The target is a DUF1579 domain-containing protein from Ktedonobacterales.

Target sequence: MDQNTGLHDFDFFHGSWTTQNKRRTNALYHNQEGVWQEFTSTVTCTPYLDGRANIDDFEGTLPDGEVRKGLGLRSFDEATQLWSILWLDNRNPPDLSAVVGKFTDGIGLFYQEMETFDGVPIRVRFMWDNITENTARWQQAFSFDGGTTWDTNWIAEHTRKA

Starting minibinder: SEAEIKRLEAEILKTSDAMDHVPYQIMSARKLLKYLEKKGDTVEAAKTQAKIDELRGILKAKNDLFHSLRAQLAAAQ

The two are predicted to dock like this:
């Protein structure tokens, strides 16, 4: 009956969430330590295109009182069985590049190749894990050595709103 | 002093936050530069390169300040 498809891989994220964030500033500058910040955000994820896409609406207030807003867009490619994820926000110039990947055994891994401001190649990784009816964790990490080591710079712990 | 430590911590956070933003401005300007070069708009390409150079200088200055502030904080503790 059920086909082995990734189409429903993000169904767990539909709805509304409160998120506890830990994010490190300065993550794109190799060999430099940033400042870790903690803040709470809200996220509402809505399916579109019969489940082939979803958009989340992120909002959080950083410790300095500055409000950050963002949109996460995810789209599914039936031919490759891969999801693409991109991010837009109200602070940084837009980047329509996407991380691409899939879930395997309840863990989602998504990758992008990019360059830093001075042309140094880096690899970006999103990881989704710890997924239950009412929880989900997302992490971002960068690799400056072709994926050998990964430097986590953002951890988001989502808890579903009642 | 506690007042000096608090001041340094605030300046470190502010400096670090500014550093987090500037690299994205540089990446965006590089995309514009590539577009202008393909279009053959050499005047705007030169202006865009100058902006990239300016942003790199800003980032270096803030990076130097960030490390100086962290050293001062360590000495004050």
């Amino acid at each position: 009956m059920d086909q082995n498809t990734g189409l429903h891989d993000f169904d767990f994220f539909h709805g509304s969430w409160t998120t506890q964030n830990k994010r490190r500033t300065n993550a794109l500058y190799h060999n430099q330590e940033g400042v870790w910040q903690e803040f709470t955000s809200t996220v509402t994820c809505t399916p579109y295109l019969d489940g082939r896409a979803n958009i989340d609406d992120f909002e959080g207030t950083l410790p300095d009182g500055e409000v950050r807003k963002g949109l996460g867009l995810r789209s599914f490619d039936e031919a490759t069985q891969l999801w693409s994820i991109l991010w837009l926000d109200n602070r940084n110039p837009p980047d329509l590049s996407a991380v691409v990947g899939k879930f395997t055994d309840g863990i989602g891994l998504f990758y992008q190749e990019m360059e830093t401001f001075d042309g140094v190649p880096i690899r970006v990784r999103f990881m989704w894990d710890n997924i239950t009816e009412n929880t989900a964790r997302w992490q971002q990490a960068f690799s400056f050595d072709g994926g050998t080591t990964w430097d986590t710079n953002w951890i988001a712990e989502h808890t579903r709103k009642a | 002093s506690e007042a000096e430590i608090k001041r340094l911590e605030a300046e470190i956070l502010k400096t670090s936050d500014a550093m987090d933003h500037v690299p994205y401005q540089i990446m965006s300007a590089r995309k514009l530069l590539k577009y202008l070069e393909k279009k053959g708009d050499t005047v705007e390409a030169a202006k865009t390169q100058a902006k990239i150079d300016e942003l790199r200088g800003i980032l270096k200055a803030k990076n130097d300040l960030f490390h100086s502030l962290r050293a001062q904080l360590a000495a004050a503790q």

All structures here are computer models, and every effect on binding is predicted from their interfaces rather than measured.

The first mutant is H21→P, in the binder's first helix. H21 rests against target R91 and hydrogen-bonds to target N92. The edit is predicted to be neutral. Proline only grazes those two loop residues, and binder H67 loses its hydrogen bond to target Q32, so these contacts seem dispensable here. The starting sequence remains the working design.

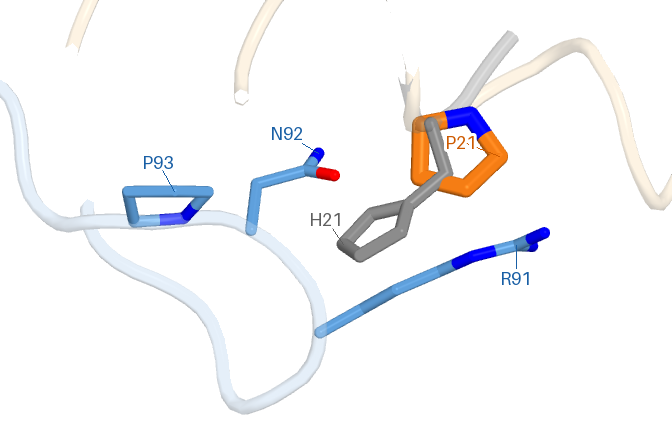
H21→P beside target R91, N92 and P93, with the old side chain in gray, the new one in orange and target residues in blue. In every panel, a dashed line is a polar contact in that particular model; the text follows the consensus of the predictions, so the two can differ.

Y24→V, one turn along the helix, replaces an aromatic ring lying against target L28 and N92. Predicted binding is essentially unchanged. Valine still touches N92 but no longer reaches L28, which suggests that the ring's extra reach contributes little. Y24 stays.

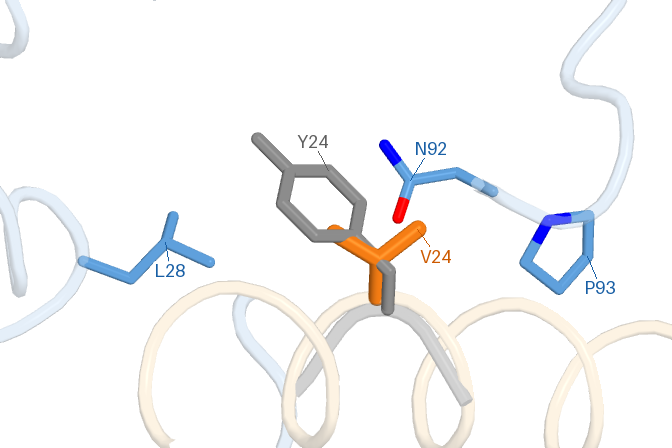
Y24→V with target L28, N92 and P93.

P23→M changes a first-helix proline that contacts target F117. The result is a large predicted gain, and this mutant becomes the working design. Methionine keeps F117 and also reaches target N26, L28 and Y29. Its flexible, nonpolar chain suits these largely hydrophobic neighbors, but the benefit may instead come from removing proline, which lacks a backbone NH and tends to distort a helix.

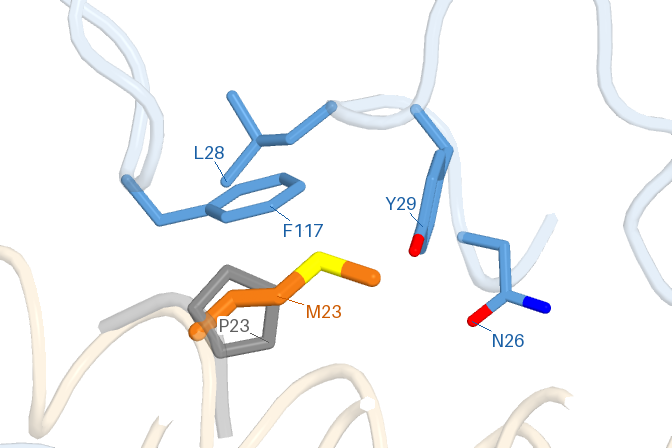
P23→M with target N26, L28, Y29 and F117.

In the working design, binder M19 leans on target Y29. M19→Q makes that side chain polar, with no appreciable effect on predicted binding. Glutamine settles against target N26 and hydrogen-bonds to it. One contact apparently substitutes for another, and M19 is retained.

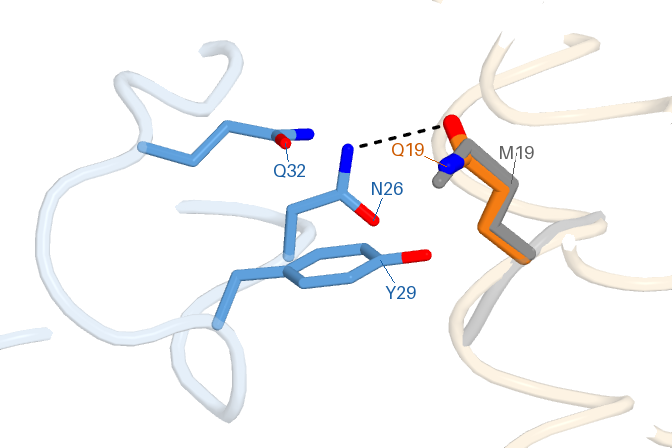
M19→Q near target N26, Y29 and Q32.

F66→Y adds a hydroxyl to a second-helix ring that only brushes target N26, Q32, E33 and V35. This mutant is neither a better nor a poorer predicted binder. Tyrosine lies against Q32 and hydrogen-bonds to the backbone of target G34. A polar group must shed water to make such a bond, which may cancel the benefit. The edit is not kept.

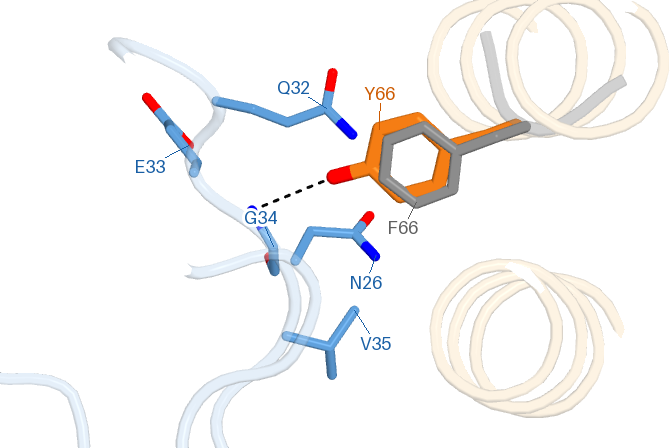
F66→Y with target N26, Q32, E33, G34 and V35.

D20→I puts a hydrophobic residue in place of a first-helix aspartate that forms a salt bridge with target R23, touches T25 and hydrogen-bonds to the backbone of N26. It is predicted to destabilize the complex severely. Isoleucine can make neither polar interaction and sits against target L28 instead. Binder D17 and H21 also lose contacts with target R91, and binder M23 loses N26. The carboxylate probably helps hold the helix in position, so D20 stays.

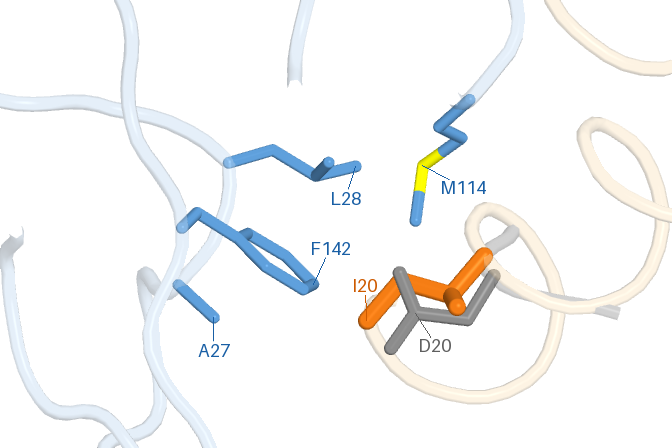
D20→I with target A27, L28, M114 and F142, the old binder overlaid on the new pose.

Earlier in that helix, I12 makes only glancing contact with target V35. The edit I12→L is predicted to be neutral. Leucine fits more closely against V35, but exchanging similar hydrophobes at the margin of the interface seems to matter little. I12 is retained.

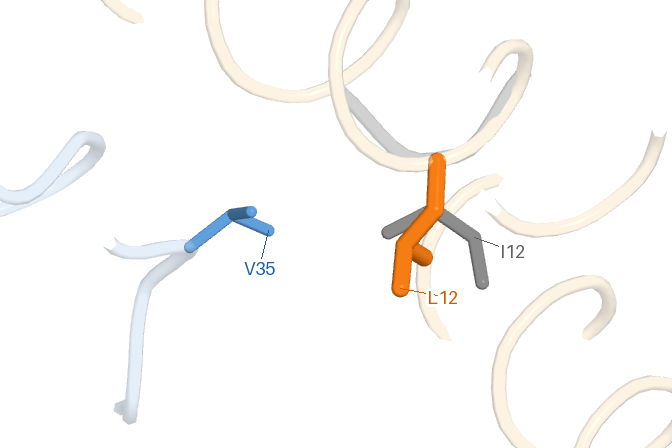
I12→L beside target V35.

I26→M alters a first-helix residue that lies against the ring of target F117. The complex is predicted to be about as stable as before. Methionine covers the same ring, so either nonpolar side chain appears adequate. The working design keeps isoleucine.

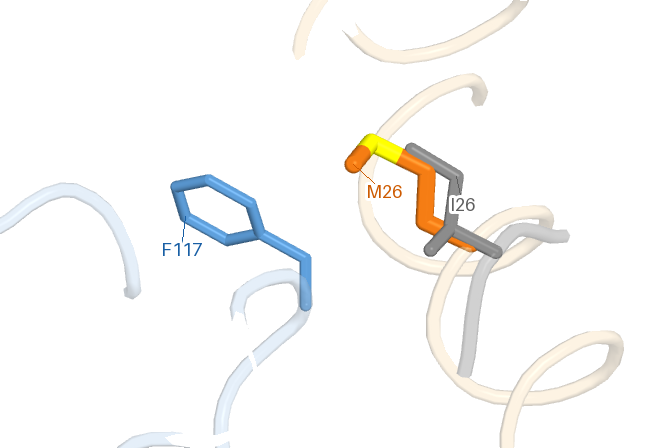
I26→M beside target F117.

S16→G removes a small first-helix side chain that touches target T25 and hydrogen-bonds to it. Predicted binding hardly moves. Glycine makes only faint contact with target T25 and N26, suggesting that the serine hydroxyl is not essential. S16 nevertheless stays, as nothing is gained.

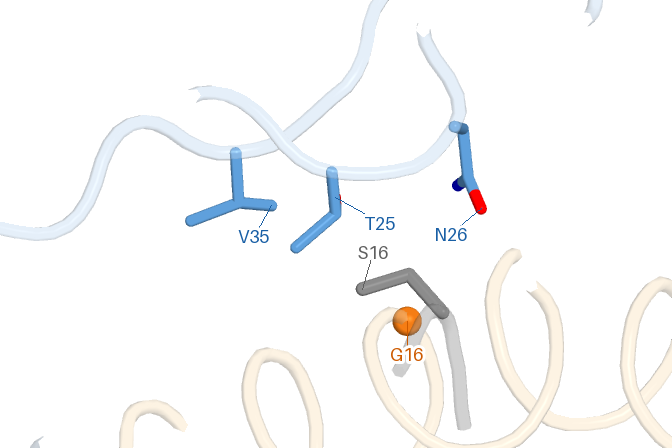
S16→G with target T25, N26 and V35.

H21→P now returns with M23 present. As before, the histidine touches target R91 and hydrogen-bonds to N92. This time the edit is predicted to boost binding greatly, and it joins the working design. Proline rests on R91, while binder D20 and the backbone of binder S16 gain hydrogen bonds to target N26. Binder R70 trades its salt bridge with target E33 for a bond to that residue's backbone.

The first attempt placed prolines at both 21 and 23. Perhaps a proline at 21 alone shapes the helix to fit the target's loops, whereas the pair does not. An edit's predicted value can depend on its neighbors.

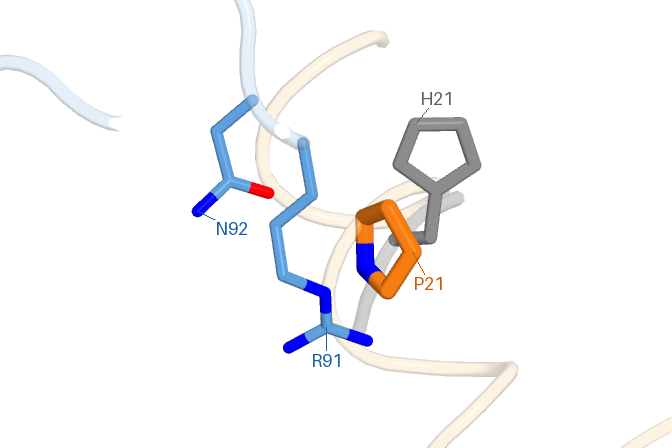
H21→P with target R91 and N92.

S16→H introduces a ring where serine hydrogen-bonds to target T25 and, through its backbone, to N26. The mutant is a far poorer predicted binder and is discarded. The model yields no reliable bound arrangement, so new contacts cannot be assigned. Since glycine was tolerated earlier, crowding by the larger side chain is a plausible cause.

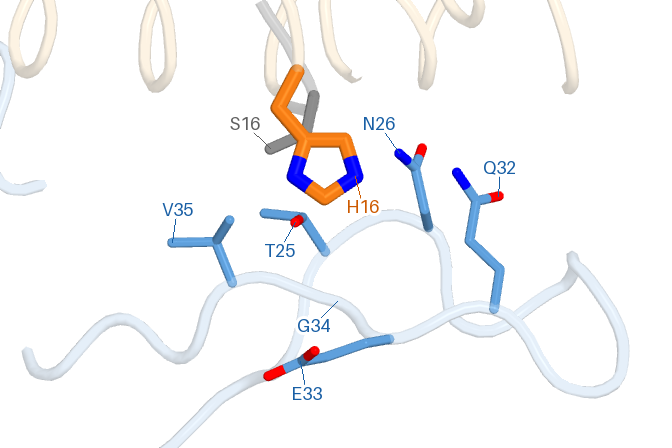
S16→H with target T25, N26, Q32, E33, G34 and V35.

Binder M19 now lies against both N26 and Y29 of the target. M19→F makes it aromatic and is predicted to be deleterious. Phenylalanine touches the same residues, but the hydrogen bonds from binder S16 and D20 to N26 disappear. Methionine and glutamine are both flexible, whereas a rigid ring may push this stretch of helix out of place. M19 stays.

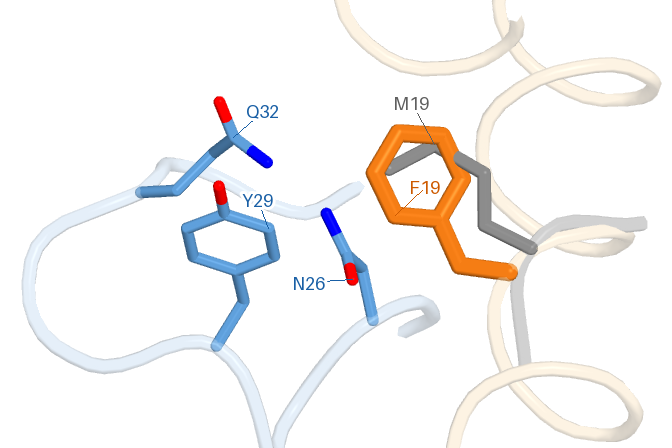
M19→F near target N26, Y29 and Q32.

Farther along the first helix, K34 forms a salt bridge with target E115. K34→F brings a predicted loss and is not carried forward. Phenylalanine finds no lasting partner on the target, and some distant hydrogen bonds to target N26 and E33 also lapse. The simplest reading is that a positive charge suits this acidic neighbor better than an uncharged ring does.

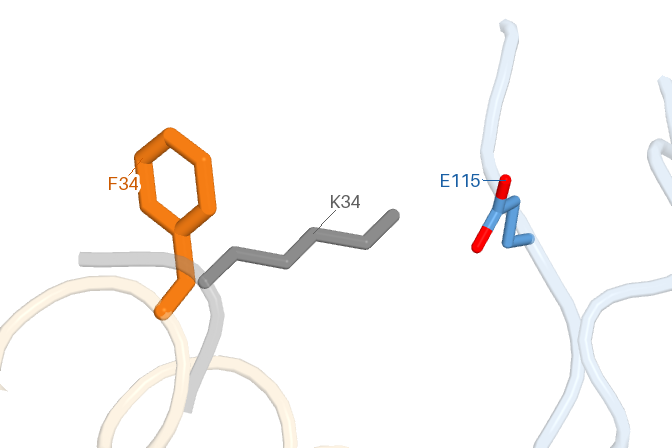
K34→F beside target E115.

S16→Q offers a longer polar side chain in place of the serine bonded to target T25 and N26. It is predicted to diminish binding, so serine remains. Glutamine actually makes a richer network, hydrogen-bonding to target T25 and N26 and to the backbones of E33 and V35, and touching G34, although binder R70 loses its bond to E33. These contacts alone do not explain the loss. Taken with the glycine and histidine mutants, it suggests that small size matters more here than bonding capacity.

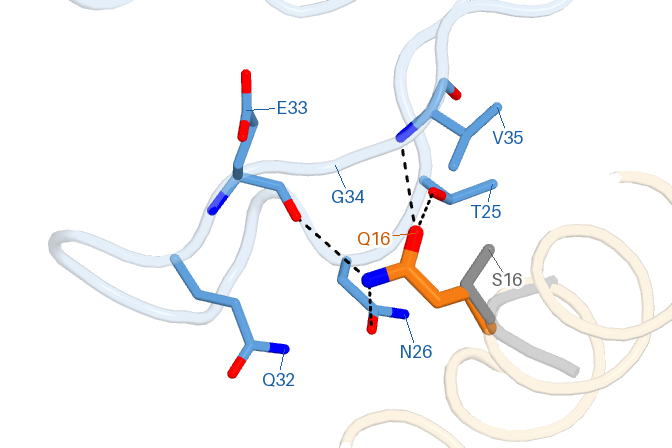
S16→Q with target T25, N26, Q32, E33, G34 and V35.

L13→I changes the branching of a first-helix residue seated on target V35 and Q37. The predicted effect is neutral, and L13 is kept. Isoleucine retains both contacts, so either aliphatic shape seems to serve. Binder S16 and D20 lose their recently gained bonds to target N26 without an evident penalty, a warning against attributing earlier outcomes to those bonds alone.

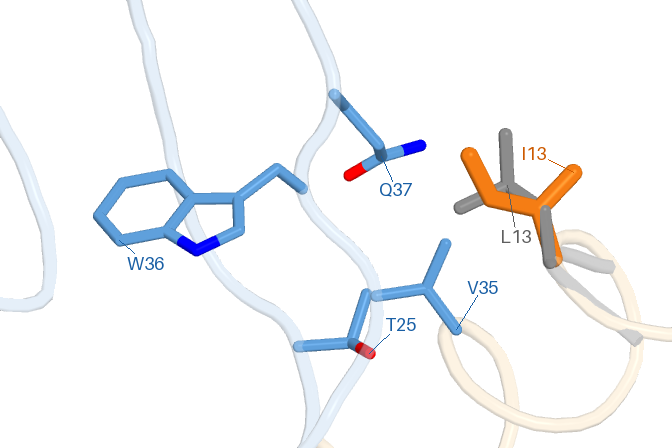
L13→I with target T25, V35, W36 and Q37.

On the second helix, N63 hydrogen-bonds to target Q32. N63→Q lengthens the amide side chain and gives neither a predicted gain nor a loss. Glutamine keeps Q32 and also touches and hydrogen-bonds to target Y29, while binder R70 loses its bond to the E33 backbone. These changes may offset each other. N63 stays.

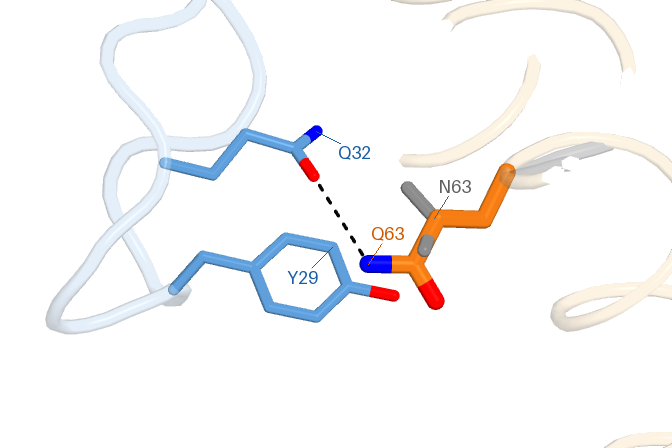
N63→Q with target Y29 and Q32.

M23→N puts a short polar residue in place of the methionine spanning target N26, L28, Y29 and F117. The mutant is a comparable predicted binder, and M23 is retained. Asparagine touches only F117, so methionine's broader packing appears unnecessary, at least with P21 present. This supports the inference that the earlier gain came largely from removing proline at 23.

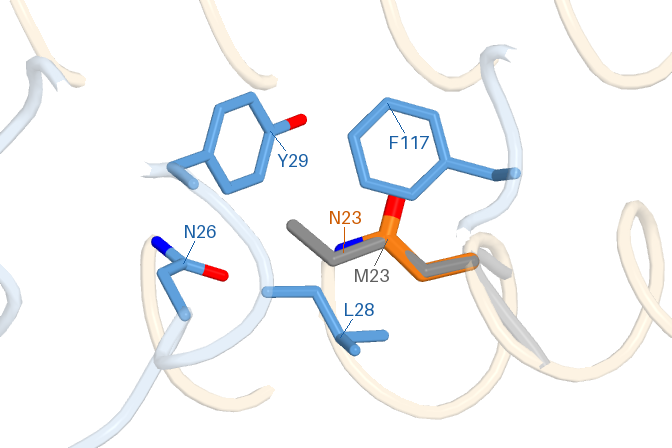
M23→N with target N26, L28, Y29 and F117.

The best design overall carries P23→M + H21→P. It is a far better predicted binder than the starting sequence, and its interface is modelled with confidence.

Final minibinder: SEAEIKRLEAEILKTSDAMDPVMYQIMSARKLLKYLEKKGDTVEAAKTQAKIDELRGILKAKNDLFHSLRAQLAAAQ

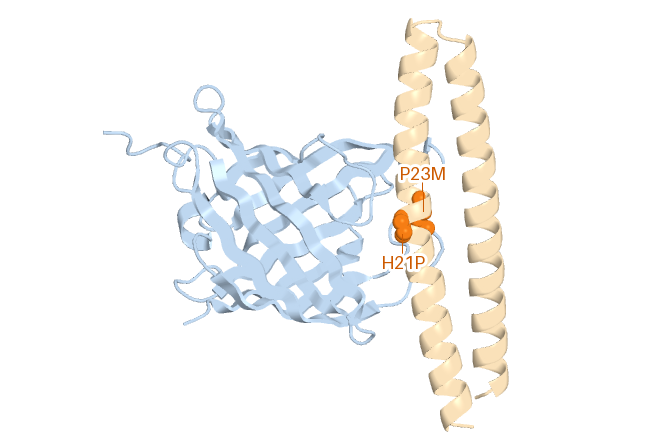
The final complex, with the target in pale blue, the binder in pale orange and the side chains changed from the start as orange spheres.

For this target, the predictions favor a first helix with well-placed charges. Binder D20 has the strongest support, pairing with target R23 and hydrogen-bonding to N26, and binder K34 supplies a useful positive charge opposite target E115. The model also pairs binder D17 with target R23, R68 and R91, binder R30 with E115, and binder K31 with target D95, though those positions are untested.

Helix shape appears to matter too: the predictions favor proline at binder position 21, beside target R91, provided position 23 is not also proline. They favor a small residue at 16, facing target T25 and N26, and a flexible one at 19. Nonpolar binder side chains cover target V35 from position 13 and target F117 from 23, 26, 27 and 59, with some latitude at those that were varied. The second helix meets target Q32 and E33, and tolerates conservative edits at 63 and 66.

The predictions argue against bulk at 16, an aromatic ring at 19, and hydrophobic replacements for the charges at 20 and 34. They also give no reason to pursue extra contacts for their own sake.